Engineer: The target is a glutathione S-transferase family protein from Pseudomonadota, possibly just one domain of it. Its sequence is MASETAGERAGPAADITLYFARYSRSFTPLWLLEELGVPYRLQRLSLKRGDQKTPRYRRVNPMGKVPALVDRDTVVTENPAICLYLADRYGYGVLAPEIADARRGPYLRWMVFSTAVFEPAIYLAEPPDPVAAAGRGWGDRATVIDTLEAVLRDGPWLLGEQFTAVDVMLGSLMSIALFNRRIPDPPAGFPAYDARLRARPAYQRAAAITWPLAPRGAGP

The binder is a nanobody, numbered sequentially rather than by an antibody scheme, and starts as EVQLVESGGGLVQPGGSLRLSCAASGSNGIFIVQAWYRQAPGKGRELVAGITWQDFIKYADSVKGRFTISRDNAKNTLYLQMNSLRPEDTAVYYCAFVDMFGDADDGDEYWGQGTLVTVSS

Here is the predicted structure of the unmutated complex.
């Protein structure tokens, strides 16, 4: 079966293909597409088979990673870039603050923060000494956690009352980090935020595609 | 290697209750999907109930309101509380877990050997 699934539509404005793998960071743009309600096709790759490492796929994404987004002639890779592209193009003013909006700066800050600061801080080992620590661009783990706790205290979303694509980006990382126990004894605001994210119908639809309950397998 | 062991099956009269347990051993992994399946004689395997790492739960229509899935992540144990049992619930019940190791696609599926539930008539 081809990996094309939900969201296909006729018409020039909705020619989106998401290169996608189950159990992967592909969840993030899939969730955003569901929040936006735009038509899309899924091209599923098997990471176990190495589909992401083939020359054919590397012409789409030279890094050999999923996800990758193709919208007509435009290829966008890296999750924050995909989120910015989709929200600006298909959700401007609704899932992305307009360029002139006072919240645009914080929106961009948290979008970059998600993968350049938060993710490295929670997955990389702490440096062994203060000199090594000072060379890292993302600061230290405790400061990263405190910074996020502070902004989420006044929620419900990163920018306040408006849910945006930055909640999709950072929220995806938060959900898996909490599940993987990468944040021991997290501030109470983190599980609360995660619960709000998981309550969204679009999150649930994307999760069902990314982590399906299979009716059968290799069992007895 | 992960091994799943079901327990709690047995013979019960219609209307009775059983609680199944499925304990994972040999695992340092994190399970992203945990589910109960059943297979009646001469039938295919069907999903009974499943729970994802986000605590999203799905039940087969035939068991909604009678069965409850739950888990204890600290013990890597999955439970199925089966109430108001009927003869058609007679089956071998299997647990299945899908792990998450690094960036592995599709996850590795692990299955128990099954536990028989017989609802007598």
């Amino acid at each position: 079966m081809a990996s094309e699934t939900a969201g296909e539509r006729a018409g020039p404005a909705a020619d989106i293909t998401l290169y996608f793998a189950r159990y992967s960071r592909s969840f993030t743009p899939l969730w955003l597409l569901e929040e936006l309600g735009v038509p899309y096709r899924l091209q599923r790759l098997s990471l176990k088979r190495g589909d992401q490492k083939t020359p054919r796929y590397r012409r789409v994404n030279p890094m050999g990673k999923v996800p990758a987004l193709v919208d007509r002639d435009t290829v966008v890779t890296e999750n924050p870039a995909i989120c910015l592209y989709l929200a600006d193009r298909y959700g401007y003013g609704v899932l992305a603050p307009e360029i002139a909006d006072a919240r645009r700066g914080p929106y961009l800050r948290w979008m970059v923060f998600s993968t350049a600061v938060f993710e490295p801080a929670i997955y990389l080992a702490e440096p062994p000494d203060p000199v090594a620590a000072a060379g890292r661009g993302w600061g230290d783990r405790a400061t990263v956690i405190d910074t996020l706790e502070a902004v989420l205290r006044d929620g419900p979303w990163l920018l306040g009352e408006q849910f945006t694509a930055v909640d999709v980006m950072l929220g995806s990382l938060m959900s898996i980090a909490l599940f993987n126990r990468r944040i021991p004894d997290p501030p109470a605001g983190f599980p609360a935020y995660d619960a709000r994210l998981r309550a969204r119908p679009a999150y649930q639809r994307a999760a069902a595609i990314t982590w399906p309950l299979a009716p059968r397998g290799a069992g007895p | 290697e992960v091994q799943l062991v079901e327990s709690g099956g047995g013979l019960v009269q219609p209307g009775g209750s059983l609680r199944l347990s499925c304990a994972a051993s040999g695992s340092n992994g994190i399970f992203i999907v945990q589910a109960w399946y059943r297979q009646a004689p001469g039938k295919g395997r069907e999903l009974v109930a499943g729970i994802t790492w986000q605590d999203f739960i799905k039940y087969a229509d035939s068991v909604k309101g009678r069965f409850t899935i739950s888990r204890d992540n600290a013990k890597n144990t999955l439970y199925l509380q089966m109430n108001s049992l009927r003869p058609e619930d007679t089956a071998v019940y299997y647990c299945a877990f899908v792990d998450m190791f690094g960036d592995a696609d599709d996850g590795d599926e692990y299955w128990g050997q099954g536990t028989l539930v017989t609802v007598s008539s």

Where does it sit?

Analyst: Against a helical surface and the target's C-terminal tail. CDR2 meets target residues including Phe179, Arg198, Tyr203 and Trp211. CDR1 also reaches Phe179 and Trp211, CDR3 lies by Tyr23, Leu47 and Lys48, and the framework meets the tail. All structures and binding outcomes here are computed, and none has been measured.

Engineer: That design is the baseline. If I introduce Phe31→Ala and Gly107→Tyr, does binding go down?

Analyst: No, it's predicted to hold steady. CDR1 position 31 only grazes target Phe179 either way. In CDR3, Tyr107 keeps the backbone hydrogen bond to target Lys48 and adds packing against Lys48 and Tyr23, without evident benefit.

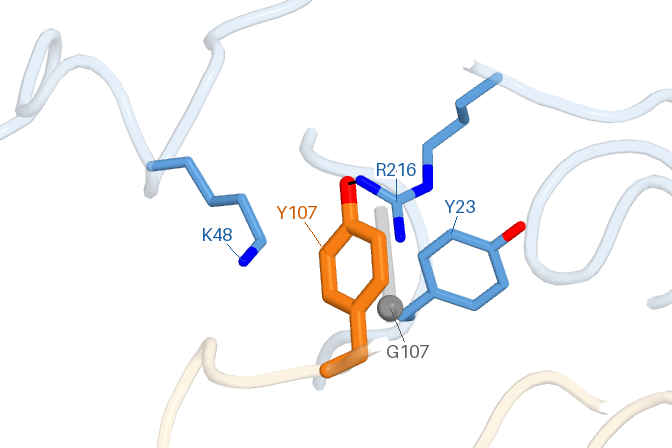
Gly107→Tyr near target Tyr23, Lys48 and Arg216, with the old residue gray, the new orange and the target's blue. These views use one predicted model apiece and draw its polar contacts as dashes; the text goes by what most predictions agree on, which may be fewer bonds.

Engineer: What would you expect from Gly50→Tyr, Lys58→Val and Asp103→Tyr?

Analyst: Expect far weaker binding, with no reliable placement on the target. In the baseline's CDR2, Lys58 rests on target Leu213 and Gly50 brushes it, while Asp103 in CDR3 has no lasting partner. Tyr50 may crowd that spot, or valine may be too short to replace lysine, but the swaps can't be separated.

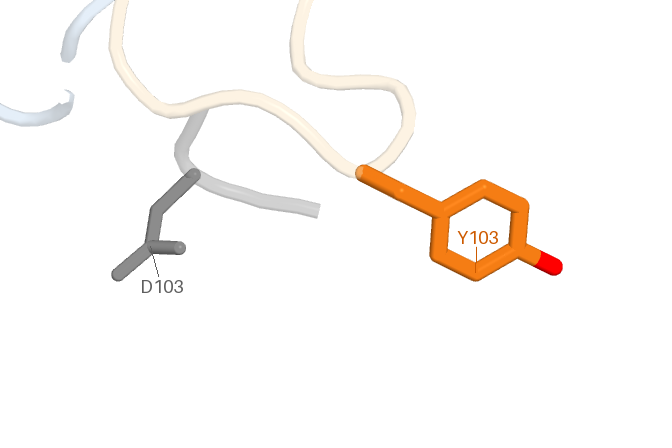
Asp103→Tyr overlaid on the baseline pose, with no target residue close enough to draw.

Engineer: What does Glu109→Asp do to affinity?

Analyst: Nothing meaningful, by prediction. This CDR3 residue keeps its charge and goes from skimming the tail to packing on target Arg216, while framework Arg45 picks up target Gly219. The baseline stays.

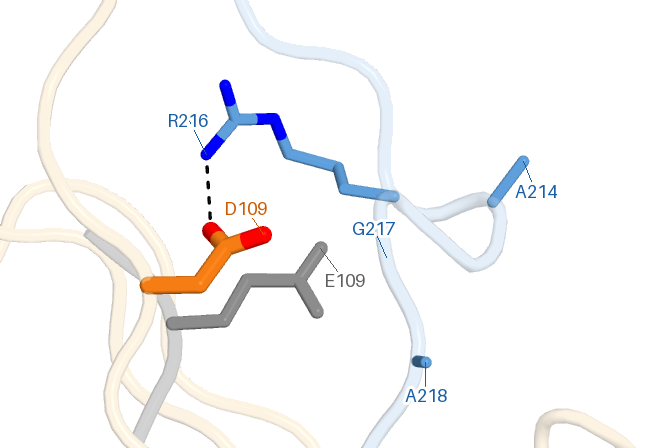
Glu109→Asp beside target Ala214, Arg216, Gly217 and Ala218.

Engineer: I only have budget for improvements. Does Asp103→Gly qualify?

Analyst: It doesn't; modelled binding is flat. Neither residue holds on to the target, so this acid seems dispensable.

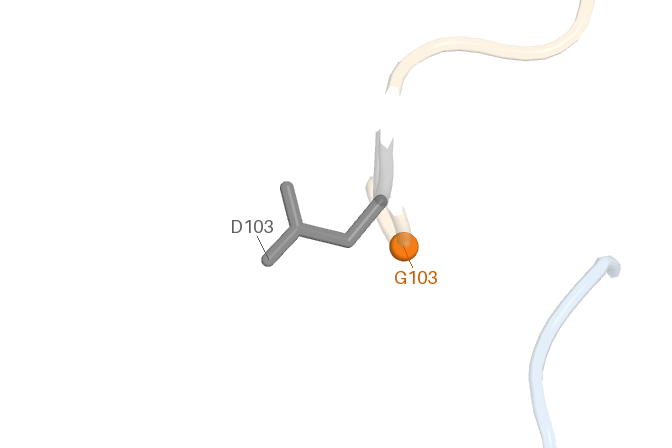
Asp103→Gly, with no target residue within drawing range.

Engineer: Do Ile30→Ser, Asp103→Gly and Ala104→Glu together favor binding or disfavor it?

Analyst: Neither, the predictions suggest. The smaller Ser30 in CDR1 keeps target Phe179 but lets go of Asn180. Gly103 grazes target Tyr23, and Glu104 forms a salt bridge with target Arg25 where alanine only brushed Lys48. Exposed charge pairs compete with water, which may limit their value.

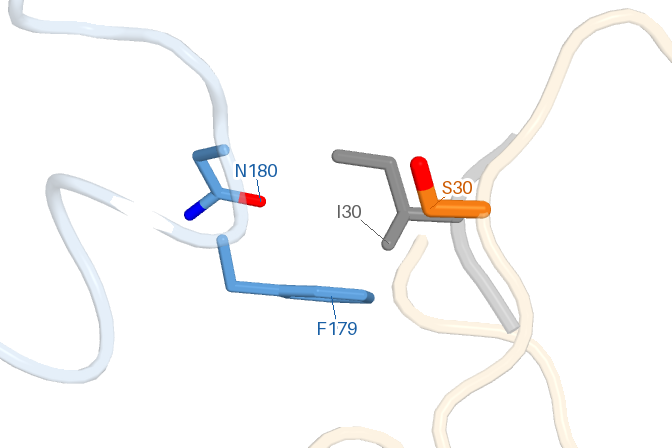
Ile30→Ser next to target Phe179 and Asn180.

Engineer: If I introduce Phe31→Pro, Met100→Arg and Asp106→Tyr, does binding drop?

Analyst: No, computed binding is about level. Pro31 still just skims target Phe179. In CDR3, Arg100 gives up methionine's hydrophobic contact with target Ile176, while Tyr106 settles on target Leu47 and Lys48, where aspartate had only glancing contacts nearby. Binder Gly107 loses its hydrogen bond to Lys48. Gains and losses may cancel.

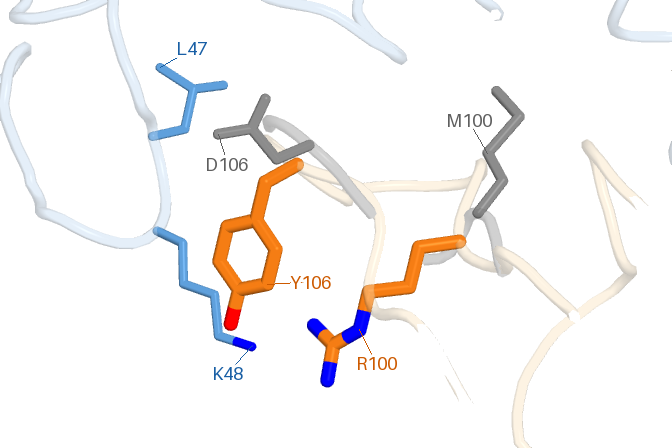
Asp106→Tyr and Met100→Arg with target Leu47 and Lys48, the old binder overlaid on the new pose.

Engineer: What would you expect from Phe56→Lys?

Analyst: Expect much weaker binding; the mutant finds no dependable pose. Phe56 in CDR2 lies against target Arg198, Tyr203, Gln204 and Ala207. Lysine removes that flat hydrophobic face and would bring a positive charge near Arg198, both plausible causes.

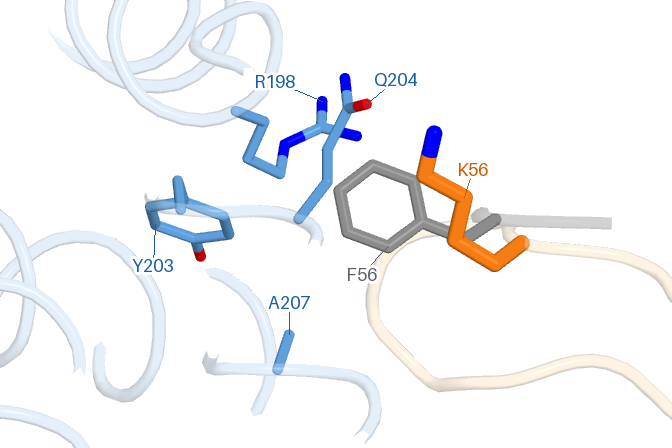
Phe56→Lys among target Arg198, Tyr203, Gln204 and Ala207.

Engineer: What do Phe31→His and Asp103→Gly do to affinity?

Analyst: Predicted affinity holds steady. His31 is as marginal against target Phe179 as phenylalanine, and position 103 stays free of the target.

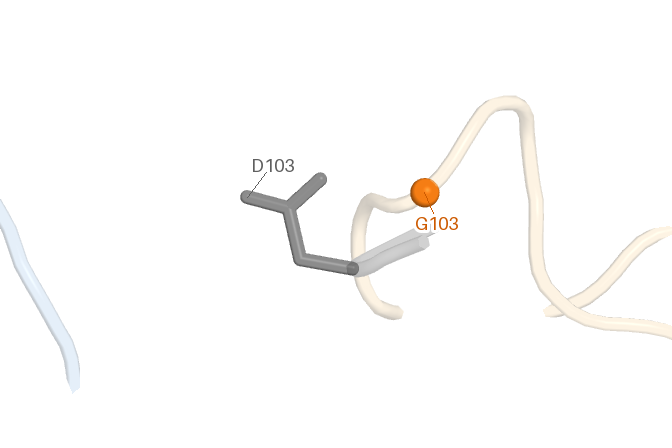
Asp103→Gly, with no target residue near enough to show.

Engineer: Does Ile32→Val with Asp106→Tyr earn a place in the budget?

Analyst: It does; predicted binding goes up, making this the new baseline. Val32 in CDR1 keeps target Trp211 but no longer reaches Tyr23. Tyr106 packs on target Leu47, and binder Asp105 leaves that leucine for a salt bridge with target Lys65. Gly107's hydrogen bond to Lys48 disappears. A ring plausibly suits leucine better than an acid does, but Tyr106 also appears in a neutral mutant, so neither swap gets sole credit.

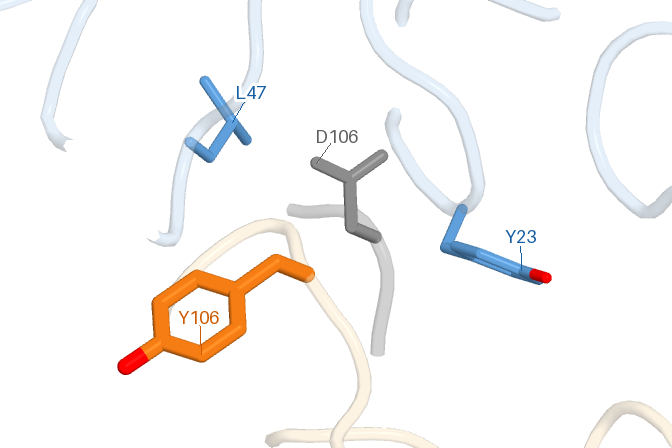
Asp106→Tyr with target Tyr23 and Leu47, the old binder overlaid on the new pose.

Engineer: Does Phe56→Tyr favor binding or disfavor it?

Analyst: It's predicted to disfavor it, so the baseline stands. Tyr56 hydrogen-bonds to the backbone of target Arg198 and keeps Gln204 and Ala207, but loses its packing on Arg198 and Tyr203. Binder Ile30 regains target Asn180. Accommodating the hydroxyl may shift the ring out of a better fit.

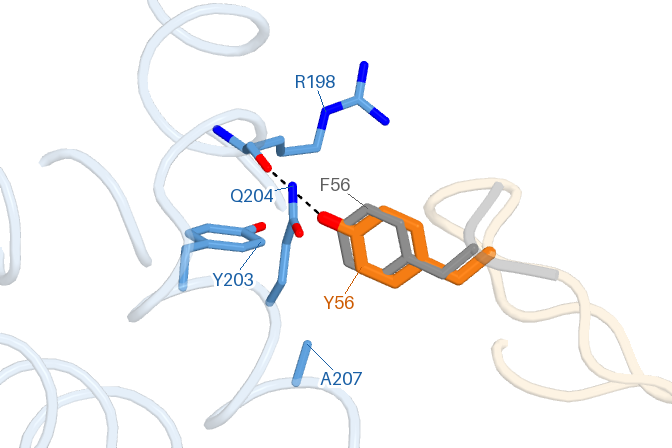
Phe56→Tyr among target Arg198, Tyr203, Gln204 and Ala207.

Engineer: If I introduce Ile30→Ser, Val32→Leu and Gly107→Ala, does binding go down?

Analyst: No, modelled binding rises, and all three join the baseline. Ser30 stays on target Phe179. The longer Leu32 spans target Trp211 and Tyr23, and Ala107 packs on Tyr23, which glycine only grazed. Better nonpolar cover of that ring could explain the gain, though no swap is isolated.

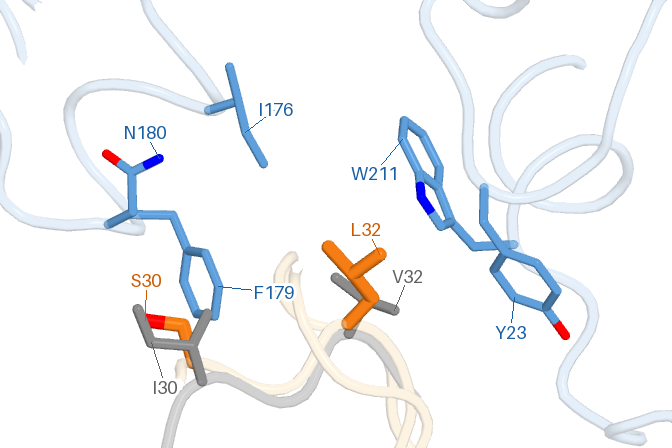
Val32→Leu and Ile30→Ser with target Tyr23, Ile176, Phe179, Asn180 and Trp211.

Engineer: What would you expect from Gly102→Pro, Asp103→Glu and Ala104→Gly?

Analyst: Expect roughly unchanged binding. This stretch of CDR3 has no persistent contact with the target before or after, which probably explains its tolerance.

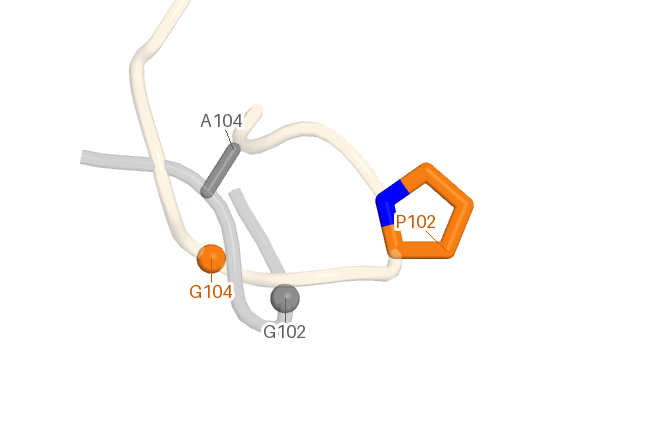
Gly102→Pro and Ala104→Gly, the old binder overlaid on the new pose, with no target residue in range.

Engineer: What do Trp53→Gln and Ile57→Gln do to affinity?

Analyst: They sharply lower predicted affinity, leaving the binder's placement uncertain. Trp53 in CDR2 nestles against target Ser175, Ile176, Phe179 and Trp211, a largely hydrophobic patch that the smaller, polar glutamine would cover poorly. That is the likelier cause, although Ile57, which has no regular target contact, could help shape the loop.

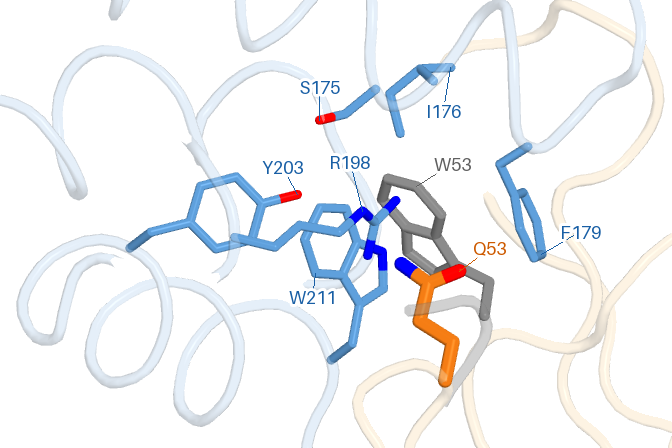
Trp53→Gln with target Ser175, Ile176, Phe179, Arg198, Tyr203 and Trp211.

Engineer: Does Asp99→Ile qualify for the budget?

Analyst: It qualifies; computed binding improves, and it becomes the baseline. Neither residue at this CDR3 position steadily touches the target, so direct contacts don't explain it. Elsewhere, framework Tyr37 gains a hydrogen bond to the backbone of target Ala214, binder Asp108 packs on target Lys48, and Ser30 leaves Phe179. The swap may alter how the loop sits.

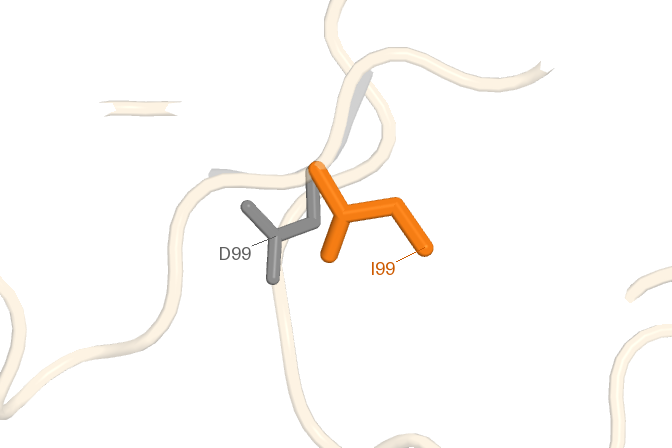
Asp99→Ile, with no target residue close enough to draw.

Engineer: Does Phe31→Leu favor binding or disfavor it?

Analyst: Neither, by prediction, so it isn't kept. Leu31 brushes target Phe179 like every other residue tried there. Binder Tyr37 loses its hydrogen bond to target Ala214 at no apparent cost, so that bond alone probably doesn't explain the previous gain.

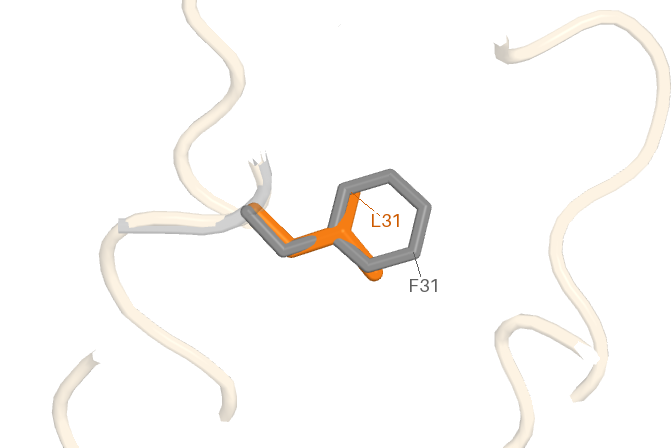
Phe31→Leu, with no target residue near enough to show.

Engineer: If I introduce Gln54→Leu and Ala107→Ile, does binding go down?

Analyst: Yes, it's predicted to fall steeply. Leu54 in CDR2 still packs on target Arg198, Tyr203 and Trp211, but glutamine's backbone hydrogen bond with Arg198 is gone. Ile107 stays on target Tyr23. Binder Phe56 loses Tyr203, Tyr106 loses Leu47, and Tyr37 loses its bond to Ala214. Ser30 regains target Phe179 and Asp103 reaches target Tyr123 and Arg182, without compensating. I suspect position 54, since 107 accepts a bulky tyrosine in an earlier background, but either swap could contribute.

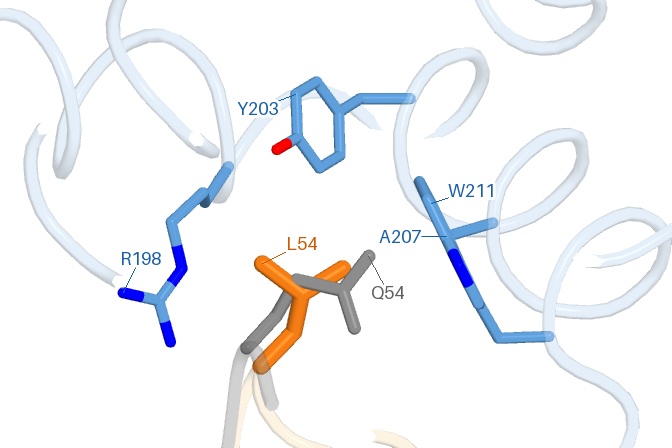
Gln54→Leu with target Arg198, Tyr203, Ala207 and Trp211.

Engineer: What would you expect from Gln54→Asp, Phe56→Tyr and Glu109→Ile?

Analyst: Expect far weaker binding, with no trustworthy pose to inspect. Tyr56 is already unfavorable alone. Aspartate might seem a match for target Arg198, but it is shorter than glutamine and would put a charge against target Tyr203 and Trp211. Glu109 only skims target Tyr23 in this baseline, so CDR2 is the likelier source of trouble.

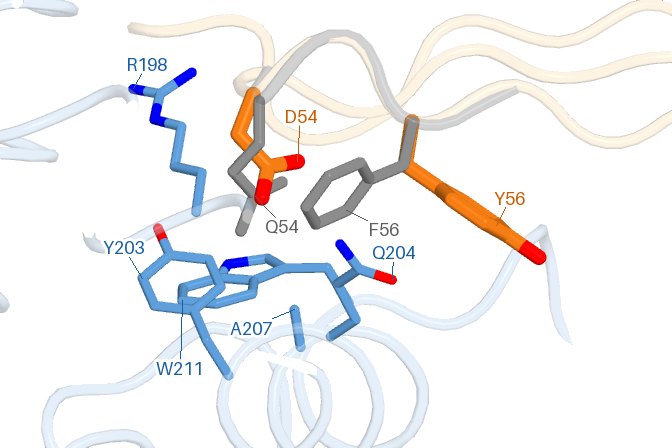
Phe56→Tyr and Gln54→Asp overlaid on the baseline pose, with target Arg198, Tyr203, Gln204, Ala207 and Trp211.

Engineer: Which design comes out best overall?

Analyst: The baseline reached with Asp99→Ile, which also carries Ile30→Ser, Ile32→Leu, Asp106→Tyr and Gly107→Ala relative to the start. It is predicted to bind far better than the starting design, with a confidently modelled interface. Its sequence is EVQLVESGGGLVQPGGSLRLSCAASGSNGSFLVQAWYRQAPGKGRELVAGITWQDFIKYADSVKGRFTISRDNAKNTLYLQMNSLRPEDTAVYYCAFVIMFGDADYADEYWGQGTLVTVSS

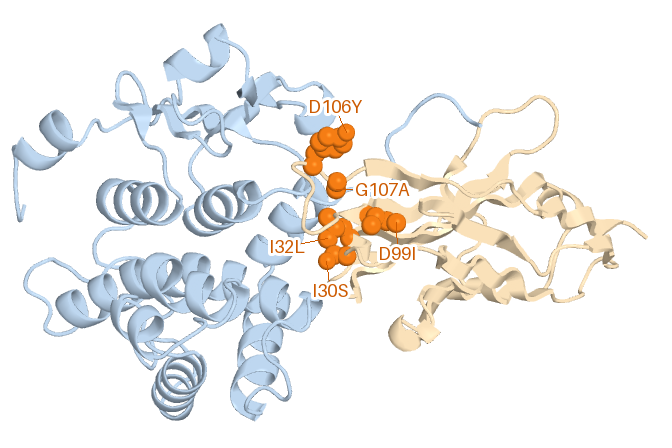
The final complex, with the target pale blue, the binder pale orange and the changed side chains as orange spheres.

Engineer: So what does this target want from a binder?

Analyst: The predictions favor keeping the CDR2 core: a large aromatic Trp53 against target Ile176, Phe179 and Trp211, a neutral, polar Gln54 at target Arg198, and Phe56's unsubstituted ring beside target Tyr203. Binder Lys58 and framework Leu47 cover target Leu213, while Tyr37 and Arg45 hydrogen-bond to the tail's backbone.

Around that core, they favor aliphatic Leu32 and Val33 on target Trp211, Val98 and Ala107 on target Tyr23, aromatic Tyr106 on target Leu47 and Lys48, and acidic Asp108 paired with Lys48. Ser30 hydrogen-bonds to target Asn180 in the final model, though its own contribution is unclear. At 99, isoleucine is preferred to aspartate, apparently indirectly.

Swaps at 31 and 102 through 104 show little to gain. Avoid lysine or tyrosine at 56, and be wary of replacing Gly50, Trp53, Gln54 or Lys58: every mutant that does so fares far worse in the predictions, though always alongside other swaps.